A tyrosine, able both to hydrogen-bond and to offer its ring as a surface, lies on a strand in the binding site of our target, a CULT domain-containing protein.

The target: MDEILTTTAQPSDATVPLPQRDETVRCSACTHTITHNRAAIEVDGSHEHTFRNPAGYSFHVLCFSEAPGCLTTGVPTSEASWFRGFQWCYSLCAACHQHLGWRYLSTQRSFEGLIATRLLRPR

The starting design, a minibinder: NRKMTDFEYFEEAHKLAIQNKKENEELFKEAREKGLSEEETRRRAKAIVEKFRKKNLALLQRFYKSQ

Here is the predicted structure of the unmutated complex.
């Protein structure tokens, strides 16, 4: 009994890696390398969030698992934290010290919430 | 020097980021409109970077000192 067959071969989208364009995410002020698009993550179901601080300023925040080009400063605090269960510290560009966002910390993990308008991102 | 609060640090850092962005936008607009050379544009861009690097560092130093 043979069943030779076949099939409808799906056109292969041969998983040839697409040529990588610049994946680098840089500081808008000085172009220092901050992180990479591969570090992008979702937190609370989204990579992107819009938050308002107590003074009423709105921030478009992008979440990354790491931001090696940042300098973390200050003592972690939960005051006005936008992510439940996380404390935060300021994250600055390590080269020019522009405030880029916040490092969020819990007992289980950490991540970076970075202000989109202060980053240069590849298209 | 009195203690600089987190909010005061944030407010000053926010103002610096806005000013930095504005100066960069003005430079690149001028470069486009007047046809500034690549060298002149780069020179001015580096000056803006250094200006705000110094301002941001000074602000950070004041924040740490007040703690």
């Amino acid at each position: 009994m043979d069943e030779i067959l076949t099939t409808t071969a799906q056109p292969s989208d041969a998983t040839v890696p697409l040529p990588q364009r610049d994946e680098t995410v840089r500081c808008s002020a000085c172009t220092h390398t901050i992180t990479h698009n591969r570090a992008a993550i979702e937190v609370d179901g989204s990579h992107e969030h819009t938050f308002r601080n107590p003074a009423g300023y709105s921030f478009h925040v992008l979440c990354f698992s790491e931001a090696p080009g940042c300098l973390t400063t200050g003592v972690p605090t939960s005051e006005a934290s936008w992510f439940r269960g996380f404390q935060w510290c300021y994250s600055l560009c390590a080269a020019c010290h522009q405030h880029l966002g916040w490092r969020y910390l819990s007992t289980q993990r950490s991540f970076e919430g970075l202000i989109a308008t202060r980053l240069l991102r590849p298209r | 020097n009195r203690k600089m609060t987190d909010f005061e640090y944030f407010e000053e850092a926010h103002k610096l980021a806005i000013q930095n962005k504005k100066e960069n936008e003005e430079l690149f607009k001028e470069a486009r409109e007047k046809g500034l050379s690549e060298e002149e544009t780069r020179r001015r861009a580096k000056a803006i970077v250094e200006k705000f690097r110094k301002k941001n560092l000074a602000l950070l130093q004041r924040f740490y000192k007040s703690q």

That tyrosine is the target's Y90. The binder's first helix lies against it and the target's Y57 and F59, while its second reaches C30, C96 and H97 in the target's loops. Every structure and outcome here is a computed, presumably reasonable guess, not a measurement. Mutations are always in the binder.

Problem: Does the A17T+V49Y variant show higher predicted affinity than the starting design?

Solution: No, far lower. A17, in the first helix, sits against the target's Q98 and R118, and V49, in the second, against its C30. Both replacements are larger and may crowd these spots, but no reliable bound structure emerges to check.

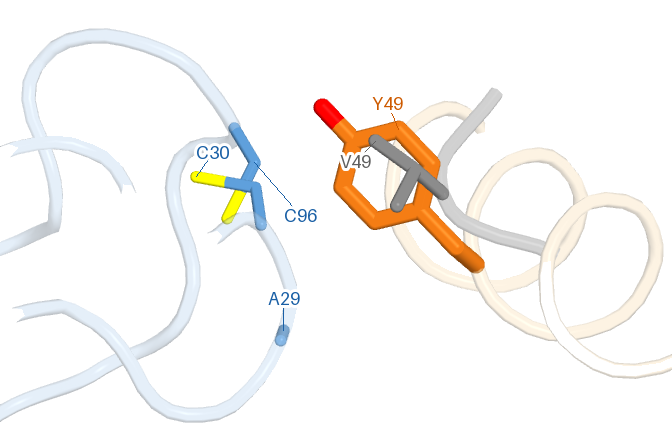
V49Y near the target's A29, C30 and C96, with the old side chain gray, the new one orange and the target's residues blue. In every panel, a dashed line is a polar contact in that particular model; the description keeps to bonds found in a majority of the models.

Problem: Does predicted binding survive F52L+L57F intact?

Solution: No, it weakens greatly, and the binder's placement becomes uncertain. These second-helix residues only graze the target's C96 and H97, respectively, so their contacts do not explain the loss.

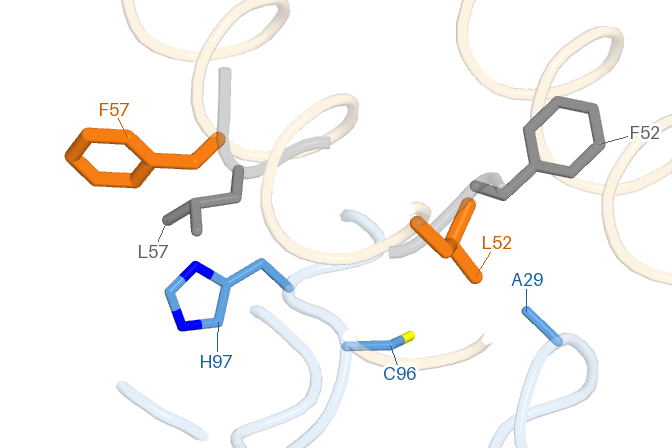
F52L+L57F near the target's A29, C96 and H97.

Problem: Is the F7I+Y9L variant predicted to bind less or more avidly than the starting design?

Solution: Much less avidly, with no dependable pose. In the first helix, F7 rests on the target's A55 and Y9 on its Y90. Smaller aliphatic side chains may cover these surfaces less well than rings do.

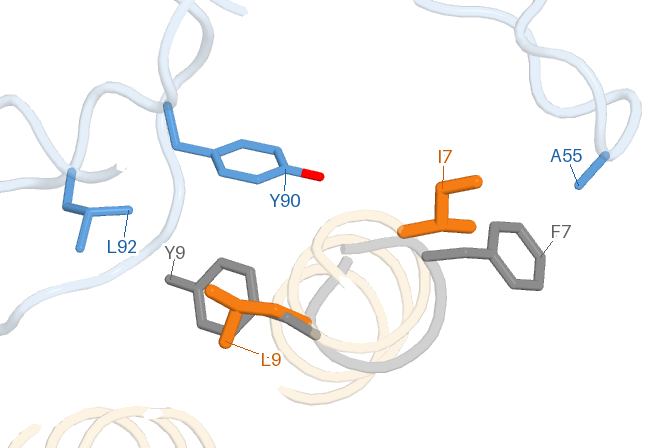
F7I+Y9L, laid onto the earlier design's pose, near the target's A55, Y90 and L92.

Problem: Does F10E+H14E+N20H, all in the first helix, enhance predicted affinity?

Solution: Yes, and we carry all three forward. F10 lies among the target's Y57, F59, Y90 and H99; E10 instead hydrogen-bonds to its N53 and Y90, still touching the Y90 ring. Position 14 trades contact with the target's Y57 and F59 and a hydrogen bond to R118 for a salt bridge with that arginine. H20 settles on the target's A29, which N20 only brushes, and the binder's F7 shifts from A55 to N53. The new polar pairings plausibly help, though no mutation can be credited alone.

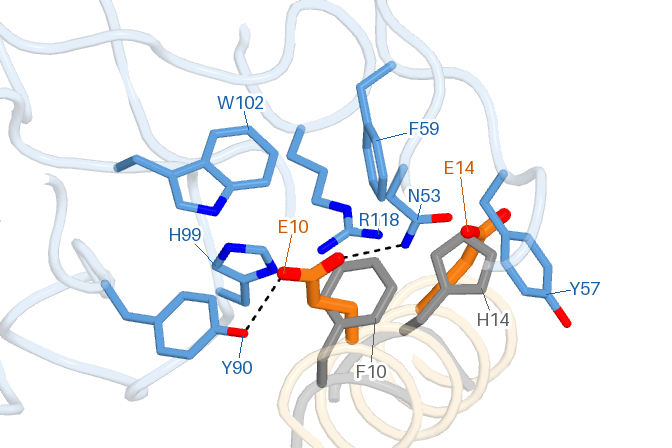
F10E+H14E among the target's N53, Y57, F59, Y90 and R118.

Problem: Does modelled binding come through D6L+L60I intact?

Solution: Yes, and it improves, so both stay. D6, in the first helix, holds a negative charge near the target's E79. Leucine removes that likely repulsion and lies against the target's E79, W88 and Y90, keeping the backbone hydrogen bond to Y90. In the second helix, I60 retains leucine's contact with the target's L92 and adds T73. Either change could be responsible.

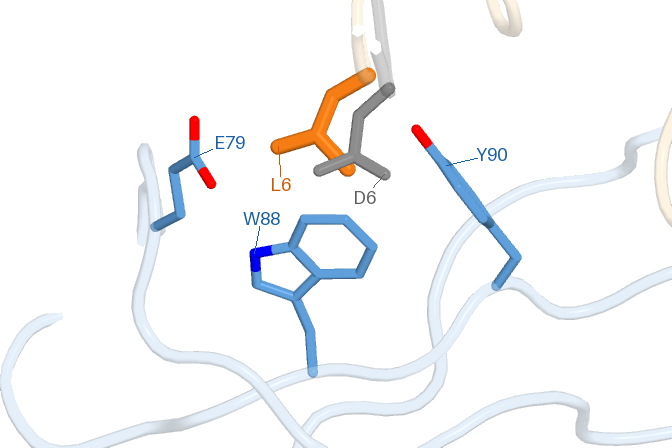
D6L beside the target's E79, W88 and Y90.

Problem: Should we expect Y9L+I60T to bind less or more avidly than the best design so far?

Solution: Far less avidly. L9 still meets the target's Y90 but loses tyrosine's contact with H99, and the smaller, polar T60 scarcely reaches the target's T73 and L92. The binder's L6, E10 and F63 also stop packing against Y90, suggesting a general loosening around that ring.

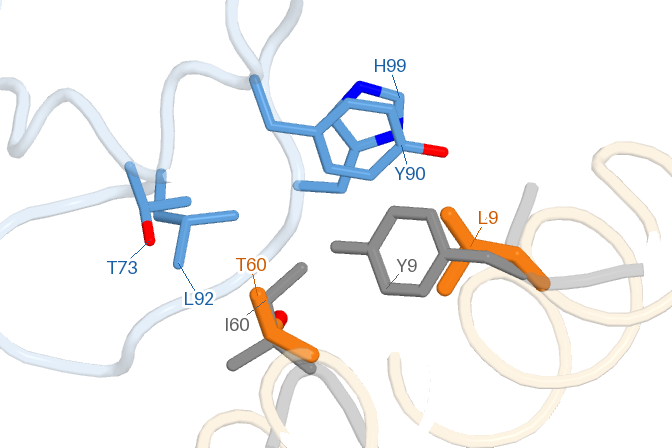
Y9L+I60T near the target's T73, Y90, L92 and H99.

Problem: Does the N24Y+R53F+N56W variant show enhanced predicted affinity?

Solution: No, it is greatly diminished, and no trustworthy complex forms. The binder's N24, in the first helix, and N56, in the second, hydrogen-bond to the target's backbone at A29 and C96, respectively. The binder's R53 lies along the target's A95, C96 and H97. New rings may not fit against these loops, but we cannot say which is at fault.

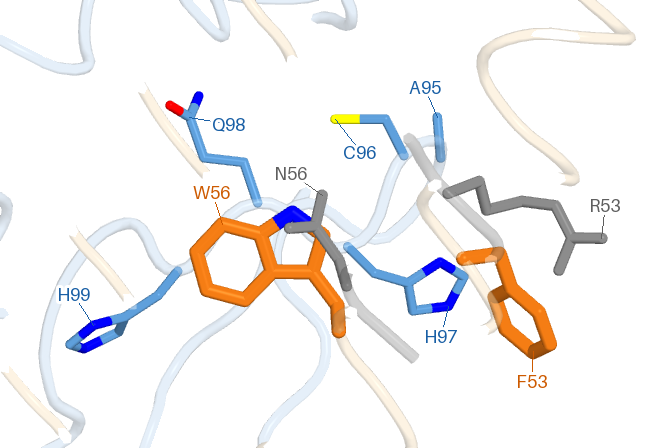
N56W+R53F beside the target's A95, C96, H97 and Q98.

Problem: Does predicted binding survive E10S+F52I?

Solution: No, it falls sharply, leaving the pose unresolved. Serine is probably too short to replace glutamate's hydrogen bonds to the target's N53 and Y90. F52, though it hardly meets the target's C96, changes too and may share the blame.

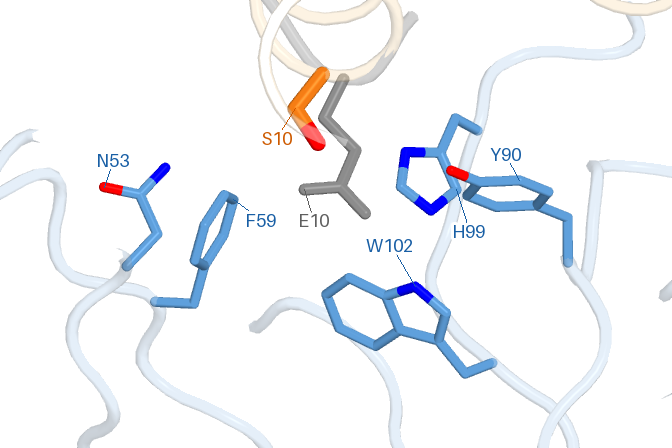
E10S near the target's N53, Y90 and W102.

Problem: Can you tell me whether F7L+N56Q is modelled to bind less or more avidly?

Solution: Much less avidly. F7 now spans the target's N53, P54 and A80, whereas leucine rests on A55 instead. Glutamine, one carbon longer than N56, still touches the target's H97 but loses the hydrogen bond to the C96 backbone. Both losses could matter.

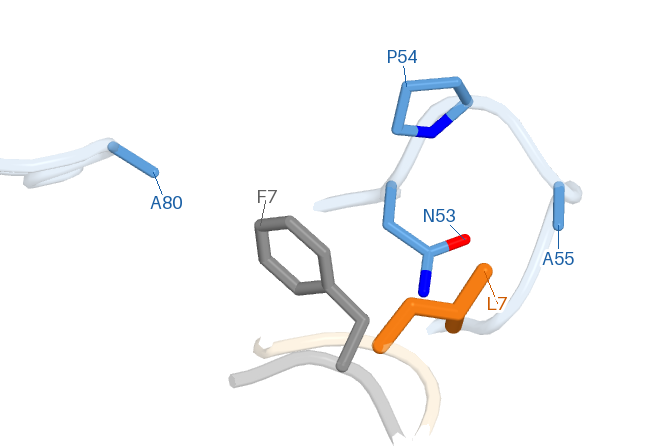
F7L near the target's N53, P54, A55 and A80.

Problem: Does F7W+F63W raise predicted affinity over the best design so far?

Solution: No, it lowers it greatly. W7 keeps phenylalanine's partners and adds the target's E79, while W63, in the second helix, meets the target's Y90 as F63 does. The contacts leave this result unexplained.

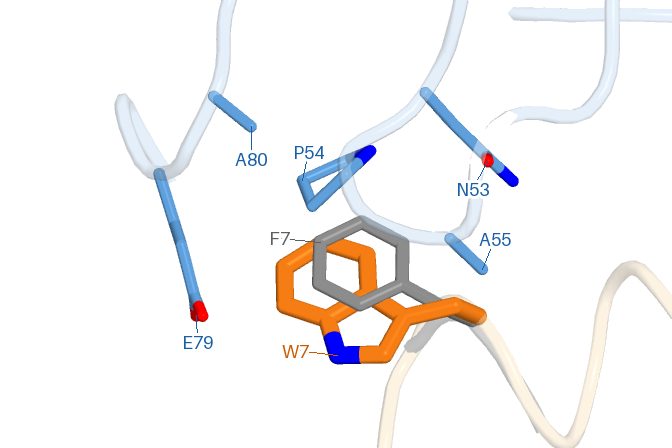
F7W beside the target's N53, P54, E79 and A80.

Problem: Does computed binding withstand E10R+F52L?

Solution: No, it weakens drastically, with no credible pose. Arginine puts a longer, positive side chain where glutamate hydrogen-bonds to the target's N53 and Y90, and may not suit that space. Yet F52, at the fringe by the target's C96, is also replaced, as in an earlier large loss; it might support the binder's own fold.

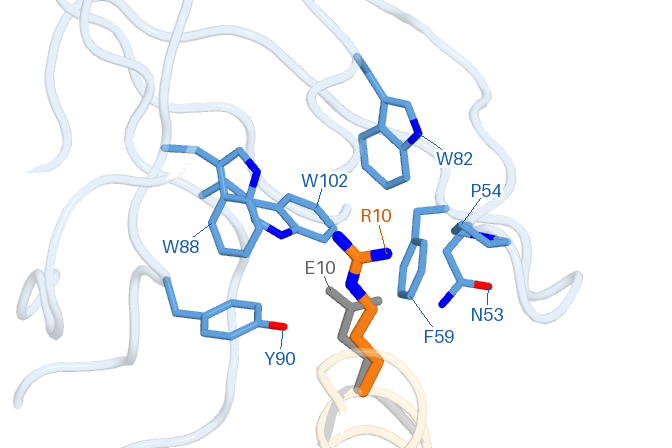
E10R, laid onto the earlier design's pose, near the target's N53, W88, Y90 and W102.

Problem: Would you expect Y9W+N24E to be modelled as binding less or more avidly?

Solution: Far less avidly. W9 adds the target's L92 to tyrosine's partners, Y90 and H99, and the binder's E10 gains a hydrogen bond to W102. But E24 loses the bond to the target's A29 backbone, and the binder's L6, A13 and L57 slip off E79, H99 and H97, respectively. The losses may outweigh the gains.

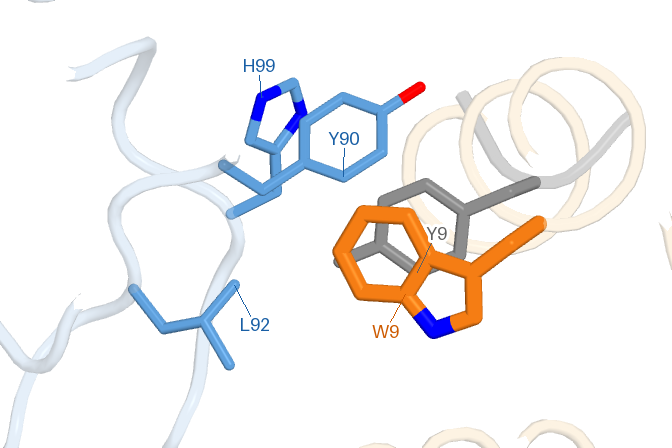
Y9W beside the target's Y90, L92 and H99.

Problem: Does the E14I+H20V variant show enhanced predicted affinity?

Solution: Yes, enhanced, and both are carried forward. By now E14 makes only glancing contact with the target's R118, so there is little to give up. Isoleucine lies against the target's Y57 and F59, a natural match of hydrocarbon and aromatic rings, while V20 keeps histidine's contact with A29. The binder's F7 and N56 also gain the target's E79 and Q98, respectively. Covering the rings is a plausible, though unisolated, cause.

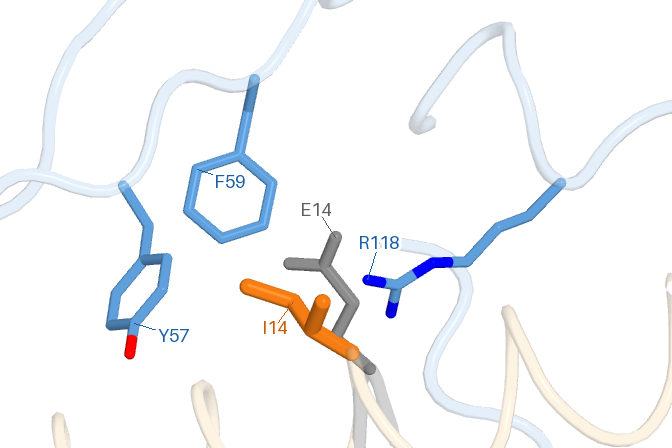
E14I near the target's Y57, F59 and R118.

Problem: Does predicted binding survive E11Y+N24Y intact?

Solution: Yes, it is about the same, and the best design so far stands. In the first helix, Y11 still rests on the target's Y57 but loses glutamate's hydrogen bond to it. Y24 keeps the bond to the target's A29 backbone and adds packing there. Tyrosine is thus tolerated at 24 here, which points toward R53F or N56W in the earlier triple variant.

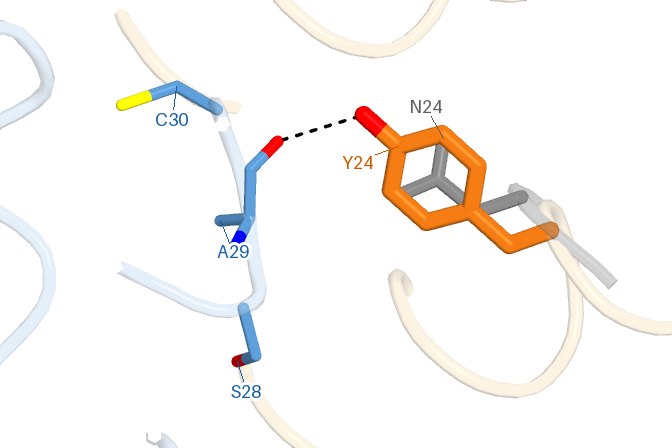
N24Y beside the target's S28, A29 and C30.

Problem: Is E11L+I14M predicted to bind less or more avidly?

Solution: About equally avidly, so we keep neither mutation. L11 touches the target's Y57 without glutamate's hydrogen bond, which again seems dispensable. M14 covers the target's Y57 and F59 as isoleucine does, suggesting that either nonpolar side chain serves.

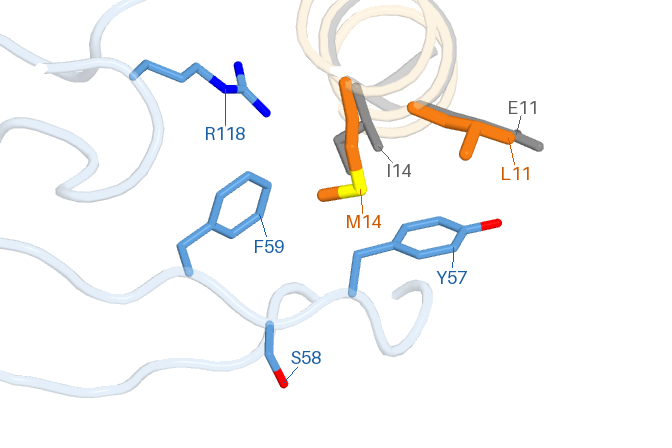
I14M+E11L near the target's Y57, F59 and R118.

Problem: Does L6K+A13E+I60S enhance predicted affinity over the best design so far?

Solution: No, it is diminished. K6 turns leucine's packing against the target's E79 into a salt bridge. In the same helix, E13 keeps alanine's contact with the target's H99, hydrogen-bonds to it and pairs with R118. However, S60 nearly lets go of the target's L92, the binder's F7 leaves E79 and A80, and its Y9 leaves H99. The charge pairs apparently fail to repay the lost packing.

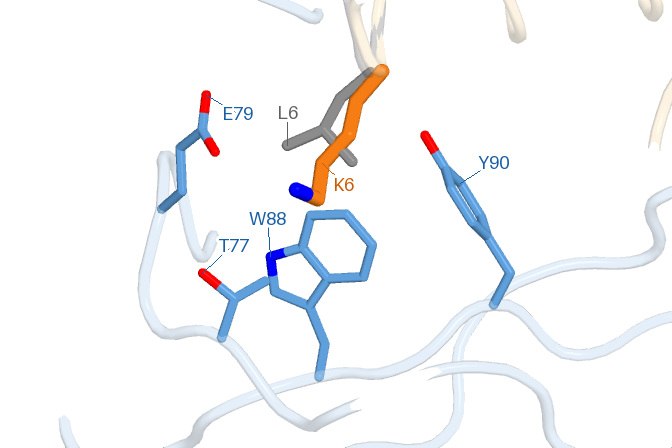
L6K near the target's E79, W88 and Y90.

The best design overall carries D6L+F10E+H14I+N20V+L60I. It is predicted to bind far better than the start, with a confidently modelled interface.

Its sequence: NRKMTLFEYEEEAIKLAIQVKKENEELFKEAREKGLSEEETRRRAKAIVEKFRKKNLALIQRFYKSQ

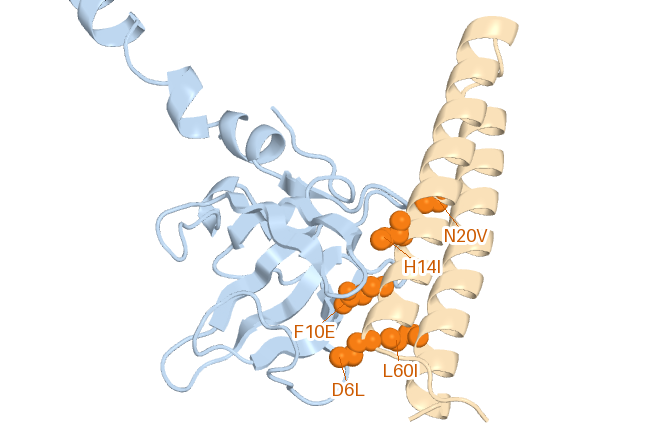
The whole final complex, with the target pale blue, the binder pale orange and side chains that differ from the start as orange spheres.

What does this target want? With the caution that mutations always came in groups, the predictions favor surrounding the target's Y90 with the binder's L6, Y9, F63 and a glutamate at 10 that also hydrogen-bonds to N53. They favor phenylalanine at 7 over the target's P54 and A80, isoleucine or methionine at 14 on its Y57 and F59, and a hydrophobic residue at 60 on its L92. Along the target's loops, they favor hydrogen bonds to the backbone from N56 and from asparagine or tyrosine at 24, while position 11 accepts variety. They argue against a negative charge at 6, small polar residues at 60, replacing F52, and extra bulk at 7, 9, 17, 49, 56 or 63.